The binder covers a mostly helical face of Drosophila acylphosphatase, together with an adjoining loop and the strand that follows it. This surface mixes exposed nonpolar and aromatic side chains with charged ones, most of them basic.

Target sequence: MKSPSVATQTEKSALRTHGTKKTNVLQRPEPAKVSVVENQTVVIKSCEFEVFGIVKDVSFRHYTLRRAQKLGVRGWCMNSENGTILGLIQGNPRSFEAMRLWLTYTGSPTSRIDKCVFGPTTELVEFTFEEFTIRM

Starting binder, a 71-residue minibinder with three helices: QEEEEERRREEEYLQKKKIIEKILDELEEEEEDEEEAIDLRIKFVRLLSENGFSFKEIQEIMKDFFEDFLQ

Modelled complex:
Amino acid sequence: MKSPSVATQTEKSALRTHGTKKTNVLQRPEPAKVSVVENQTVVIKSCEFEVFGIVKDVSFRHYTLRRAQKLGVRGWCMNSENGTILGLIQGNPRSFEAMRLWLTYTGSPTSRIDKCVFGPTTELVEFTFEEFTIRM
Amino acid sequence: QEEEEERRREEEYLQKKKIIEKILDELEEEEEDEEEAIDLRIKFVRLLSENGFSFKEIQEIMKDFFEDFLQ
């Protein structure tokens, strides 16, 4: 049975420049002005991934960045200490799936992908990253 | 013998990878035509079949996606 733990609570916090030094939240993240279009609910899919194989020294991260930019996918990727590529992707449903296919079956030209493992897919109403980046 | 078989497998892998990359590029171009957000997997499977992949090969390629759907 899925958990119905939807807690729709509105946290009312006033933004203050001189609050008392307690466990006050200094400032609530202002809802960044994302160009929200109210015509249609925006669905952004998000998941983490790990690519196994011969993925070091084959420009994997750079090709991942280029593909993500082409598809409008945001997030990040990095080399792990275990010789895999770790990362997170976010995109509209079509771009998200296209990126997952690329990560699973293509990768950089000289890479060899043994498998790609994806974490749980979550649905968001907006991107939480501004671009796709290479970490480290 | 063993190294020759491994080299053959590597070459086959790289050939299939190039074909798949072309397929993904074609799918990306169709995206610009504003085609409905239909399951990209269905189109991918169709293009794999059109490019000579057998059902068995397609099933192996798509096993993660099929299992994800069935779960």

All structures and outcomes here are computed, and no statement about binding has been tested by experiment. Each step makes one change to the reference, the best design up to that point, and is judged against it.

## Step 1: Ile20Met

Ile20, in the binder's first helix, rests against target Tyr105. Changing it to methionine is predicted to boost binding, and the variant becomes the reference.

Met20 keeps the Tyr105 contact while the interface adjusts elsewhere. Binder Phe65 gains target Thr104 and Phe118, and binder Phe66 reaches Glu97. Binder Leu40 leaves Ala98, and binder Arg41 loses its packing and salt bridge with Glu97. The flexible, unbranched methionine may let the binder settle better around the tyrosine.

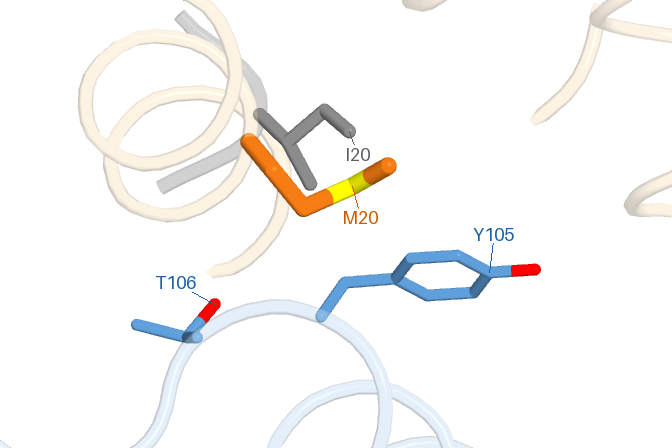
Ile20Met beside target Tyr105 and Thr106, with the binders superimposed, the old side chain in gray, the new one in orange and target residues in blue. Here and below, any dashes link polar atoms that lie close in one sampled model; only those that persist from model to model count as bonds in the text.

## Step 2: Glu28Leu

Glu28, further along the first helix, forms salt bridges with target Arg67 and Lys70 and lies against Leu71. With leucine here, predicted affinity increases, and the change is carried forward.

Leu28 instead meets target Arg94 and Ala98, and binder Leu27 loses its backbone hydrogen bond to Arg94. Covering nonpolar surface is probably worth more here than salt bridges that compete with water.

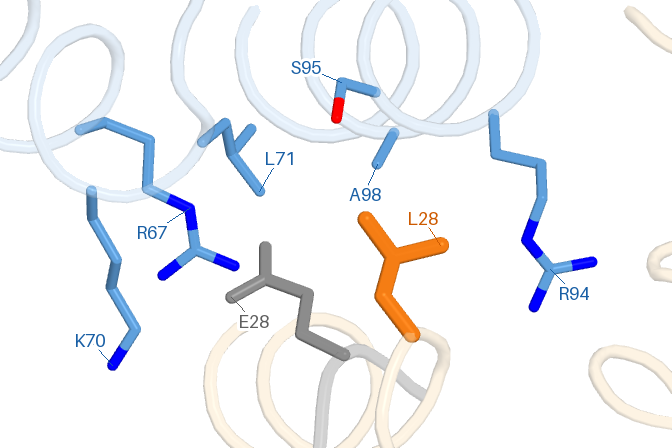
Glu28Leu among target Arg67, Lys70, Leu71, Arg94 and Ala98.

## Step 3: Phe65Asn

Phe65, in the loop after the binder's third helix, contacts target Arg100, Leu101, Thr104, Tyr105 and Phe118. The asparagine variant is predicted to bind much more weakly and is set aside.

No reliable bound arrangement emerges. A small polar amide probably cannot replace an aromatic ring across so broad a patch.

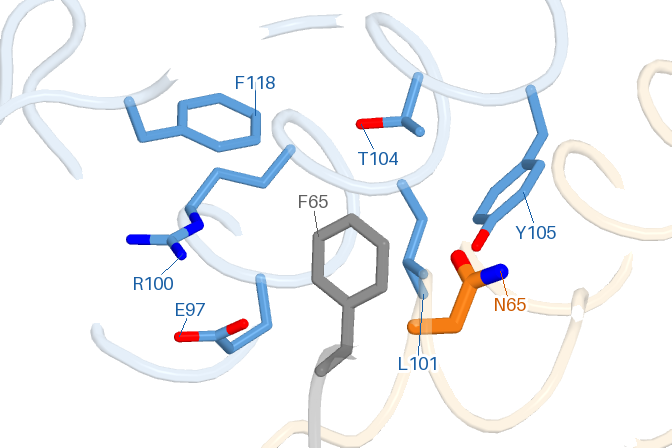
Phe65Asn in superposition, near target Arg100, Leu101, Thr104, Tyr105 and Phe118.

## Step 4: Glu60Arg

Glu60, in the binder's third helix, has no consistent contact with the target. Arginine at this position is far inferior by the score, so the glutamate stays.

The variant cannot be placed on the target with confidence, and the contacts do not explain why. Reversing the charge may be unfavorable near a basic surface, or may disturb the binder's own fold.

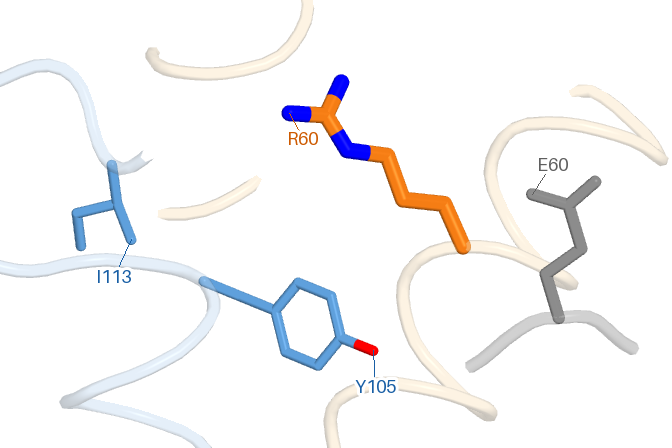
Glu60Arg in superposition, with target Tyr105 and Ile113.

## Step 5: Glu21Lys

In the reference, Glu21 of the first helix forms a salt bridge with target Arg67 and touches Thr106. Predicted affinity decreases sharply with lysine, and the change is dropped.

The model finds no dependable binding position. Lysine would replace attraction to Arg67 with repulsion, a likely cause of the decline.

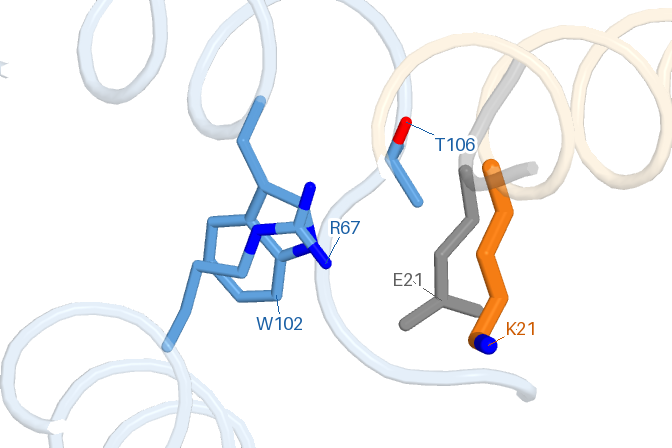
Glu21Lys near target Arg67, Trp102 and Thr106.

## Step 6: Phe44Ile

Phe44 reaches from the binder's second helix to target Leu101. The modelled interface deteriorates when it becomes isoleucine, and the reference is unchanged.

Ile44 only grazes Leu101. Binder Leu28 trades target Ala98 for Lys70, binder Asp25 loses its salt bridge to Lys70, and the hydrogen bond from Leu27's backbone to target Arg94 returns. Isoleucine is hydrophobic but apparently too short to fill the ring's place.

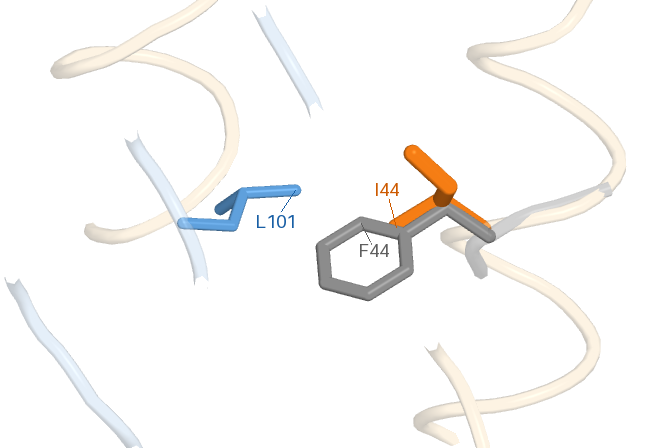
Phe44Ile beside target Leu101.

## Step 7: Tyr13Trp

Tyr13, early in the first helix, lies against target Arg112 and hydrogen-bonds to the backbone of Ile113. Tryptophan is predicted to diminish binding greatly and is not kept.

The placement of the binder becomes uncertain. Tryptophan is still aromatic, but it is bulkier and lacks the hydroxyl, so it probably cannot both cover the arginine and reach the strand's backbone.

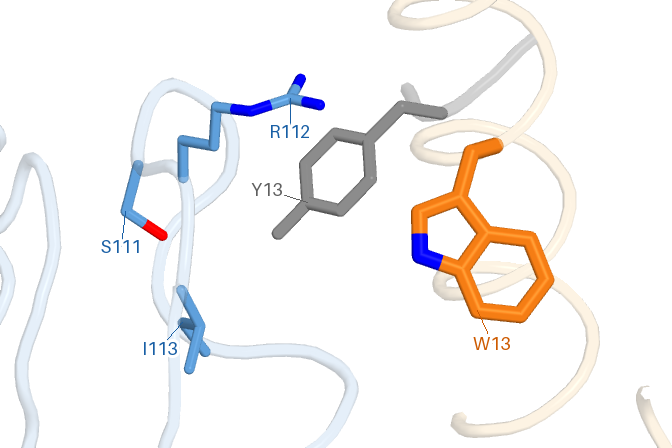
Tyr13Trp in superposition, beside target Ser111, Arg112 and Ile113.

## Step 8: Ile61Ala

Ile61, in the third helix, sits against target Tyr105, as Met20 does. Alanine leaves the design far inferior by the score, and Ile61 is retained.

No convincing complex is obtained. A lone methyl group would likely leave a gap beside the tyrosine ring and might also loosen the binder's helical packing.

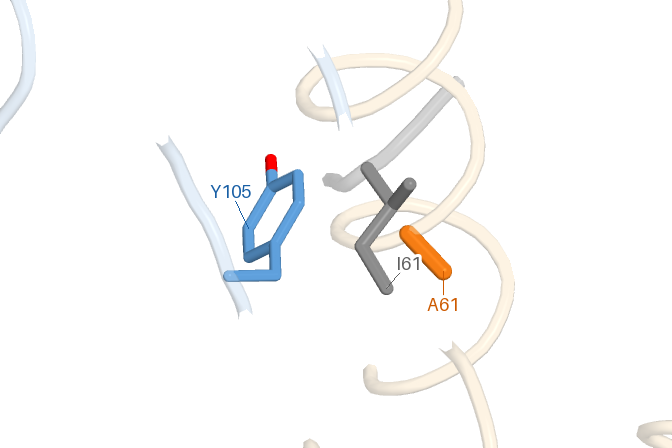
Ile61Ala in superposition, next to target Tyr105.

## Step 9: Leu24Ala

Leu24 projects from the first helix onto target Leu101 and Trp102. With alanine in its place, the binder is predicted to bind far more weakly, so the reference stands.

The bound position is no longer well defined. Alanine preserves helical character but presumably cannot cover these large nonpolar side chains in the middle of the site.

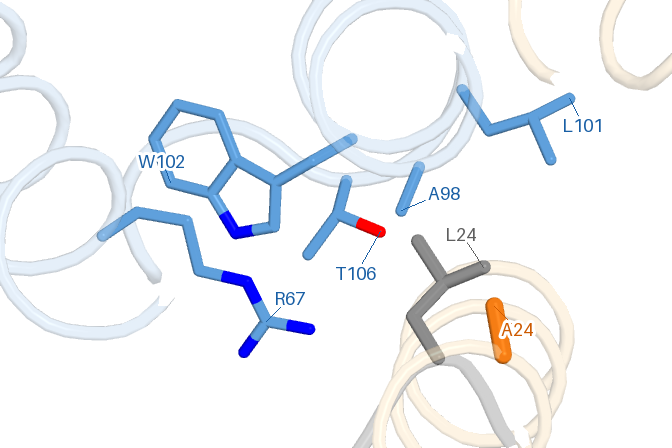
Leu24Ala in superposition, near target Ala98, Leu101 and Trp102.

## Step 10: Phe65Asp

This change returns to binder Phe65, whose ring contacts target Arg100, Leu101, Thr104, Tyr105 and Phe118. Aspartate causes a large decrease in predicted affinity and is discarded.

As with asparagine, the model cannot settle on a complex. Although Arg100 offers an opposite charge, both results suggest that this spot needs a large nonpolar surface.

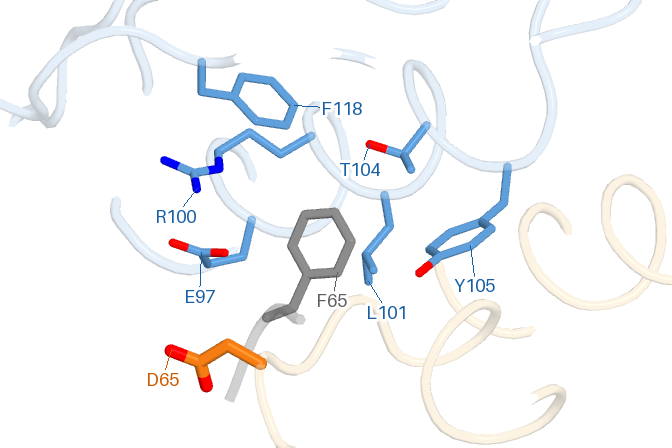
Phe65Asp in superposition, near target Arg100, Leu101, Thr104, Tyr105 and Phe118.

## Step 11: Ile61Trp

Binder Ile61, in contact with target Tyr105, now becomes tryptophan. The modelled interface deteriorates severely, and the isoleucine stays.

No trustworthy arrangement is found. Taken with the alanine result, this suggests a space of limited size, which alanine underfills and tryptophan crowds.

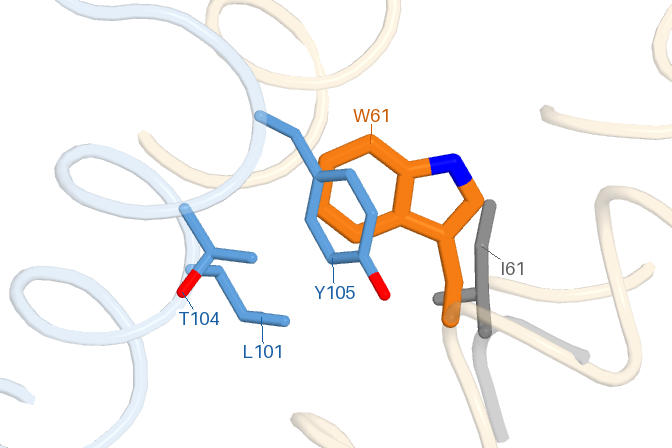
Ile61Trp in superposition, near target Leu101, Thr104 and Tyr105.

## Step 12: Lys17Thr

Lys17, in the first helix, hydrogen-bonds to the backbone of target Thr106, Ser108 and Ser111 and to the Ser111 side chain, and it rests on Pro109. Threonine is predicted to diminish binding severely and is rejected.

The variant has no well-supported position on the target. Lysine's long chain can deliver an amino group to the loop's backbone oxygens, whereas threonine is probably too short to reach them.

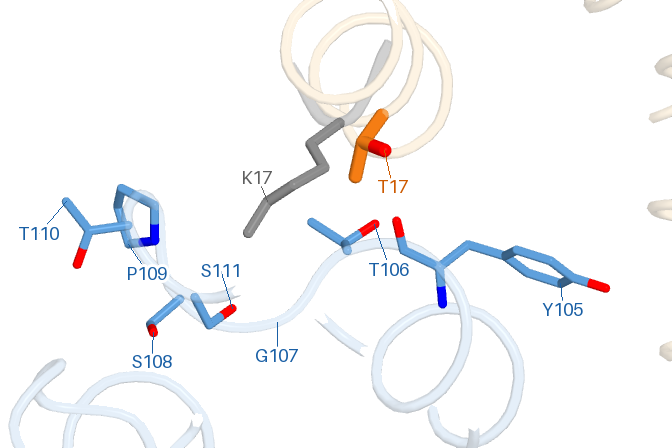
Lys17Thr in superposition, beside the target segment from Tyr105 to Ser111.

## Step 13: Glu35Gly

Glu35 lies in the loop between the binder's first and second helices and makes no persistent target contact. The glycine variant is predicted to bind more tightly and becomes the reference.

Gly35 does not engage the target either, so contacts do not account for the gain. Glycine's backbone freedom may ease the turn between the helices.

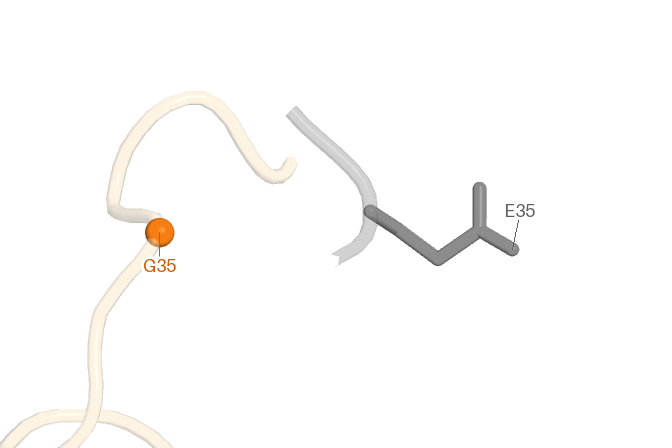
Glu35Gly in superposition, with no target residue near enough to be drawn.

## Step 14: Glu26Gln

Glu26, in the first helix, has no steady partner on the target. Predicted affinity decreases steeply with glutamine, and the change is not adopted.

Gln26 also stays clear of the target, but binder Glu21 loses its salt bridge with target Arg67, and binder Phe65 loses its contact with Glu97. The effect appears indirect, and the contacts do not show how so modest a change causes it.

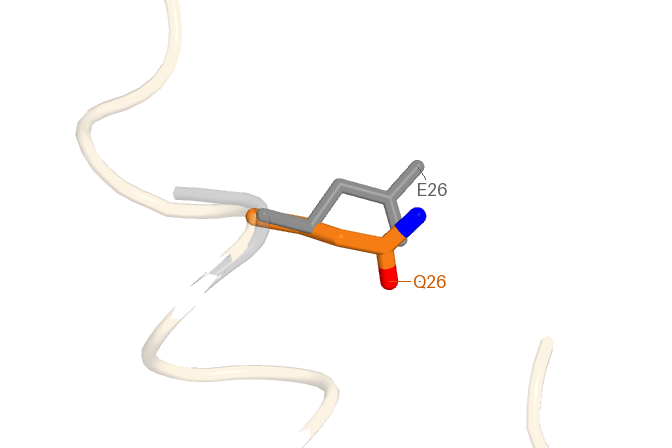
Glu26Gln, with no target residue within drawing range.

## Step 15: Leu40Met

Leu40, in the second helix, leans on target Arg94. Methionine is inferior by the score, so leucine remains.

Met40 keeps the Arg94 contact and adds target Glu97 and Ala98, so broader contact need not mean a better design. The flexible chain may be costlier to hold in place, or fit the binder's core less well.

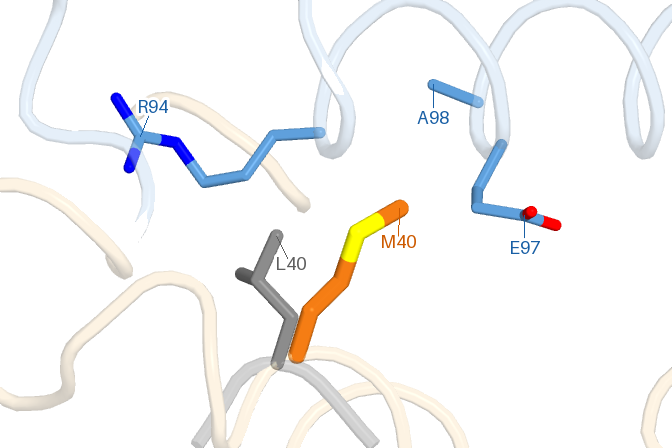
Leu40Met beside target Arg94, Glu97 and Ala98.

## Step 16: Phe65Asn

Asparagine is tried again at position 65, now in the reference carrying Gly35, where the ring contacts target Glu97, Arg100, Leu101, Thr104 and Tyr105. The change is predicted to diminish binding greatly, and Phe65 is kept.

This time a complex is modelled, with Asn65 merely brushing Tyr105. Binder Lys17 also loses its packing on target Pro109. New contacts from binder Leu40 to Ala98, Phe44 to Tyr105 and the Leu27 backbone to Arg94 apparently cannot make up for the missing ring.

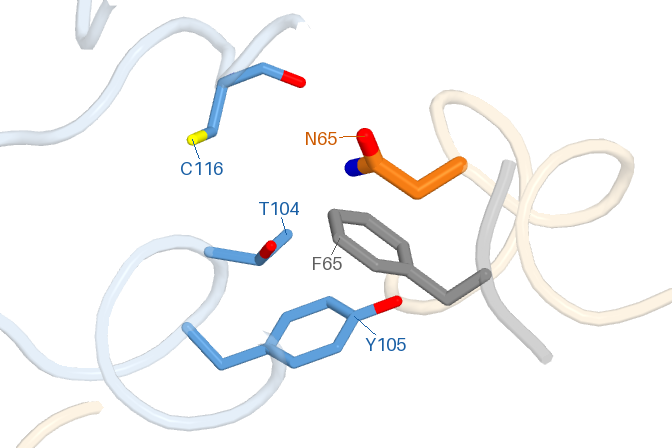
Phe65Asn in superposition, near target Thr104, Tyr105 and Cys116.

## Step 17: Ala37Leu

Ala37, in the loop leading into the binder's second helix, has no lasting target contact. With leucine the modelled interface deteriorates markedly, and the reference is retained.

Leu37 gains no stable contact, but the binder shifts on the target and its Phe65 loses touch with Glu97. The larger side chain may disturb the packing near the turn, though the contacts leave the cause open.

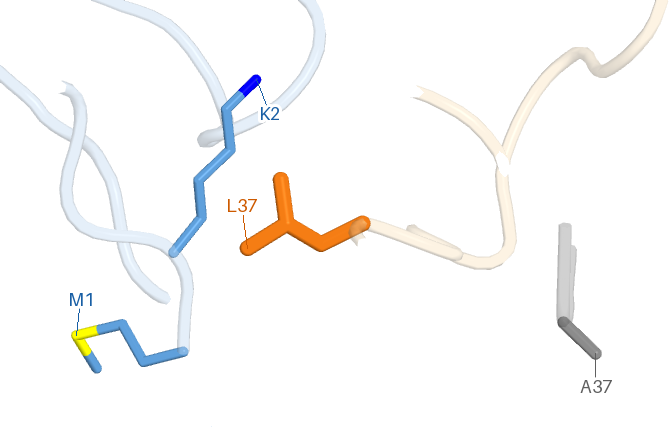
Ala37Leu in superposition, with target Met1 and Lys2.

## The final design and what the target favors

The best design overall is the reference from step 13, combining Ile20Met, Glu28Leu and Glu35Gly. It is predicted to bind much more tightly than the starting binder, and its interface is modelled with confidence.

Final sequence: QEEEEERRREEEYLQKKKIMEKILDELLEEEEDEGEAIDLRIKFVRLLSENGFSFKEIQEIMKDFFEDFLQ

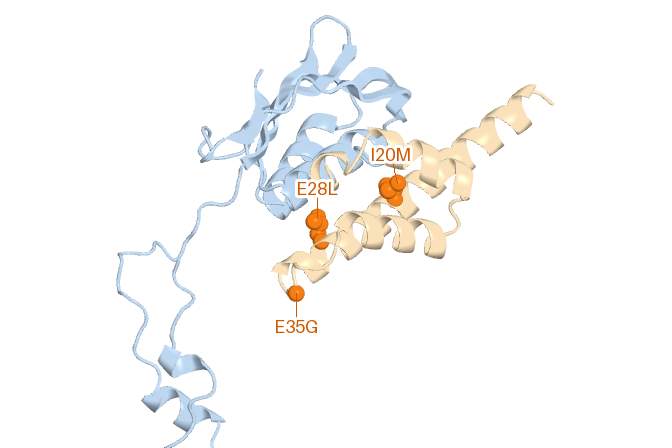
The final complex, with the target in pale blue, the binder in pale orange and the side chains that differ from the start as orange spheres.

The predictions favor well-fitted nonpolar cover over target Leu101, Trp102 and Tyr105. The binder supplies it with flexible Met20, medium-sized aliphatic Leu24 and Ile61, and the aromatic rings of Phe44 and Phe65. Toward target Arg94 and Ala98, leucine is preferred to glutamate at position 28 and to methionine at position 40.

Around this center, the predictions favor precise polar partners: the long amine of binder Lys17 for the target's loop backbone, the ring and hydroxyl of Tyr13 for Arg112 and Ile113, and acidic Glu21 for Arg67. The final model also pairs binder Glu10 with Arg112, Asp25 with Arg67 and Lys70, Glu31 and Glu36 with Arg94, and Asp68 with Lys45, while Phe66 and Phe69 lie against Glu97. These positions are not varied here.

The predictions argue against smaller side chains at binder positions 17, 24, 44 and 61, tryptophan at 13 or 61, small polar groups at 65, and positive charge at 21 or 60. Positions without steady target contact also matter, with the models preferring glycine at 35, glutamate over glutamine at 26, and alanine over leucine at 37.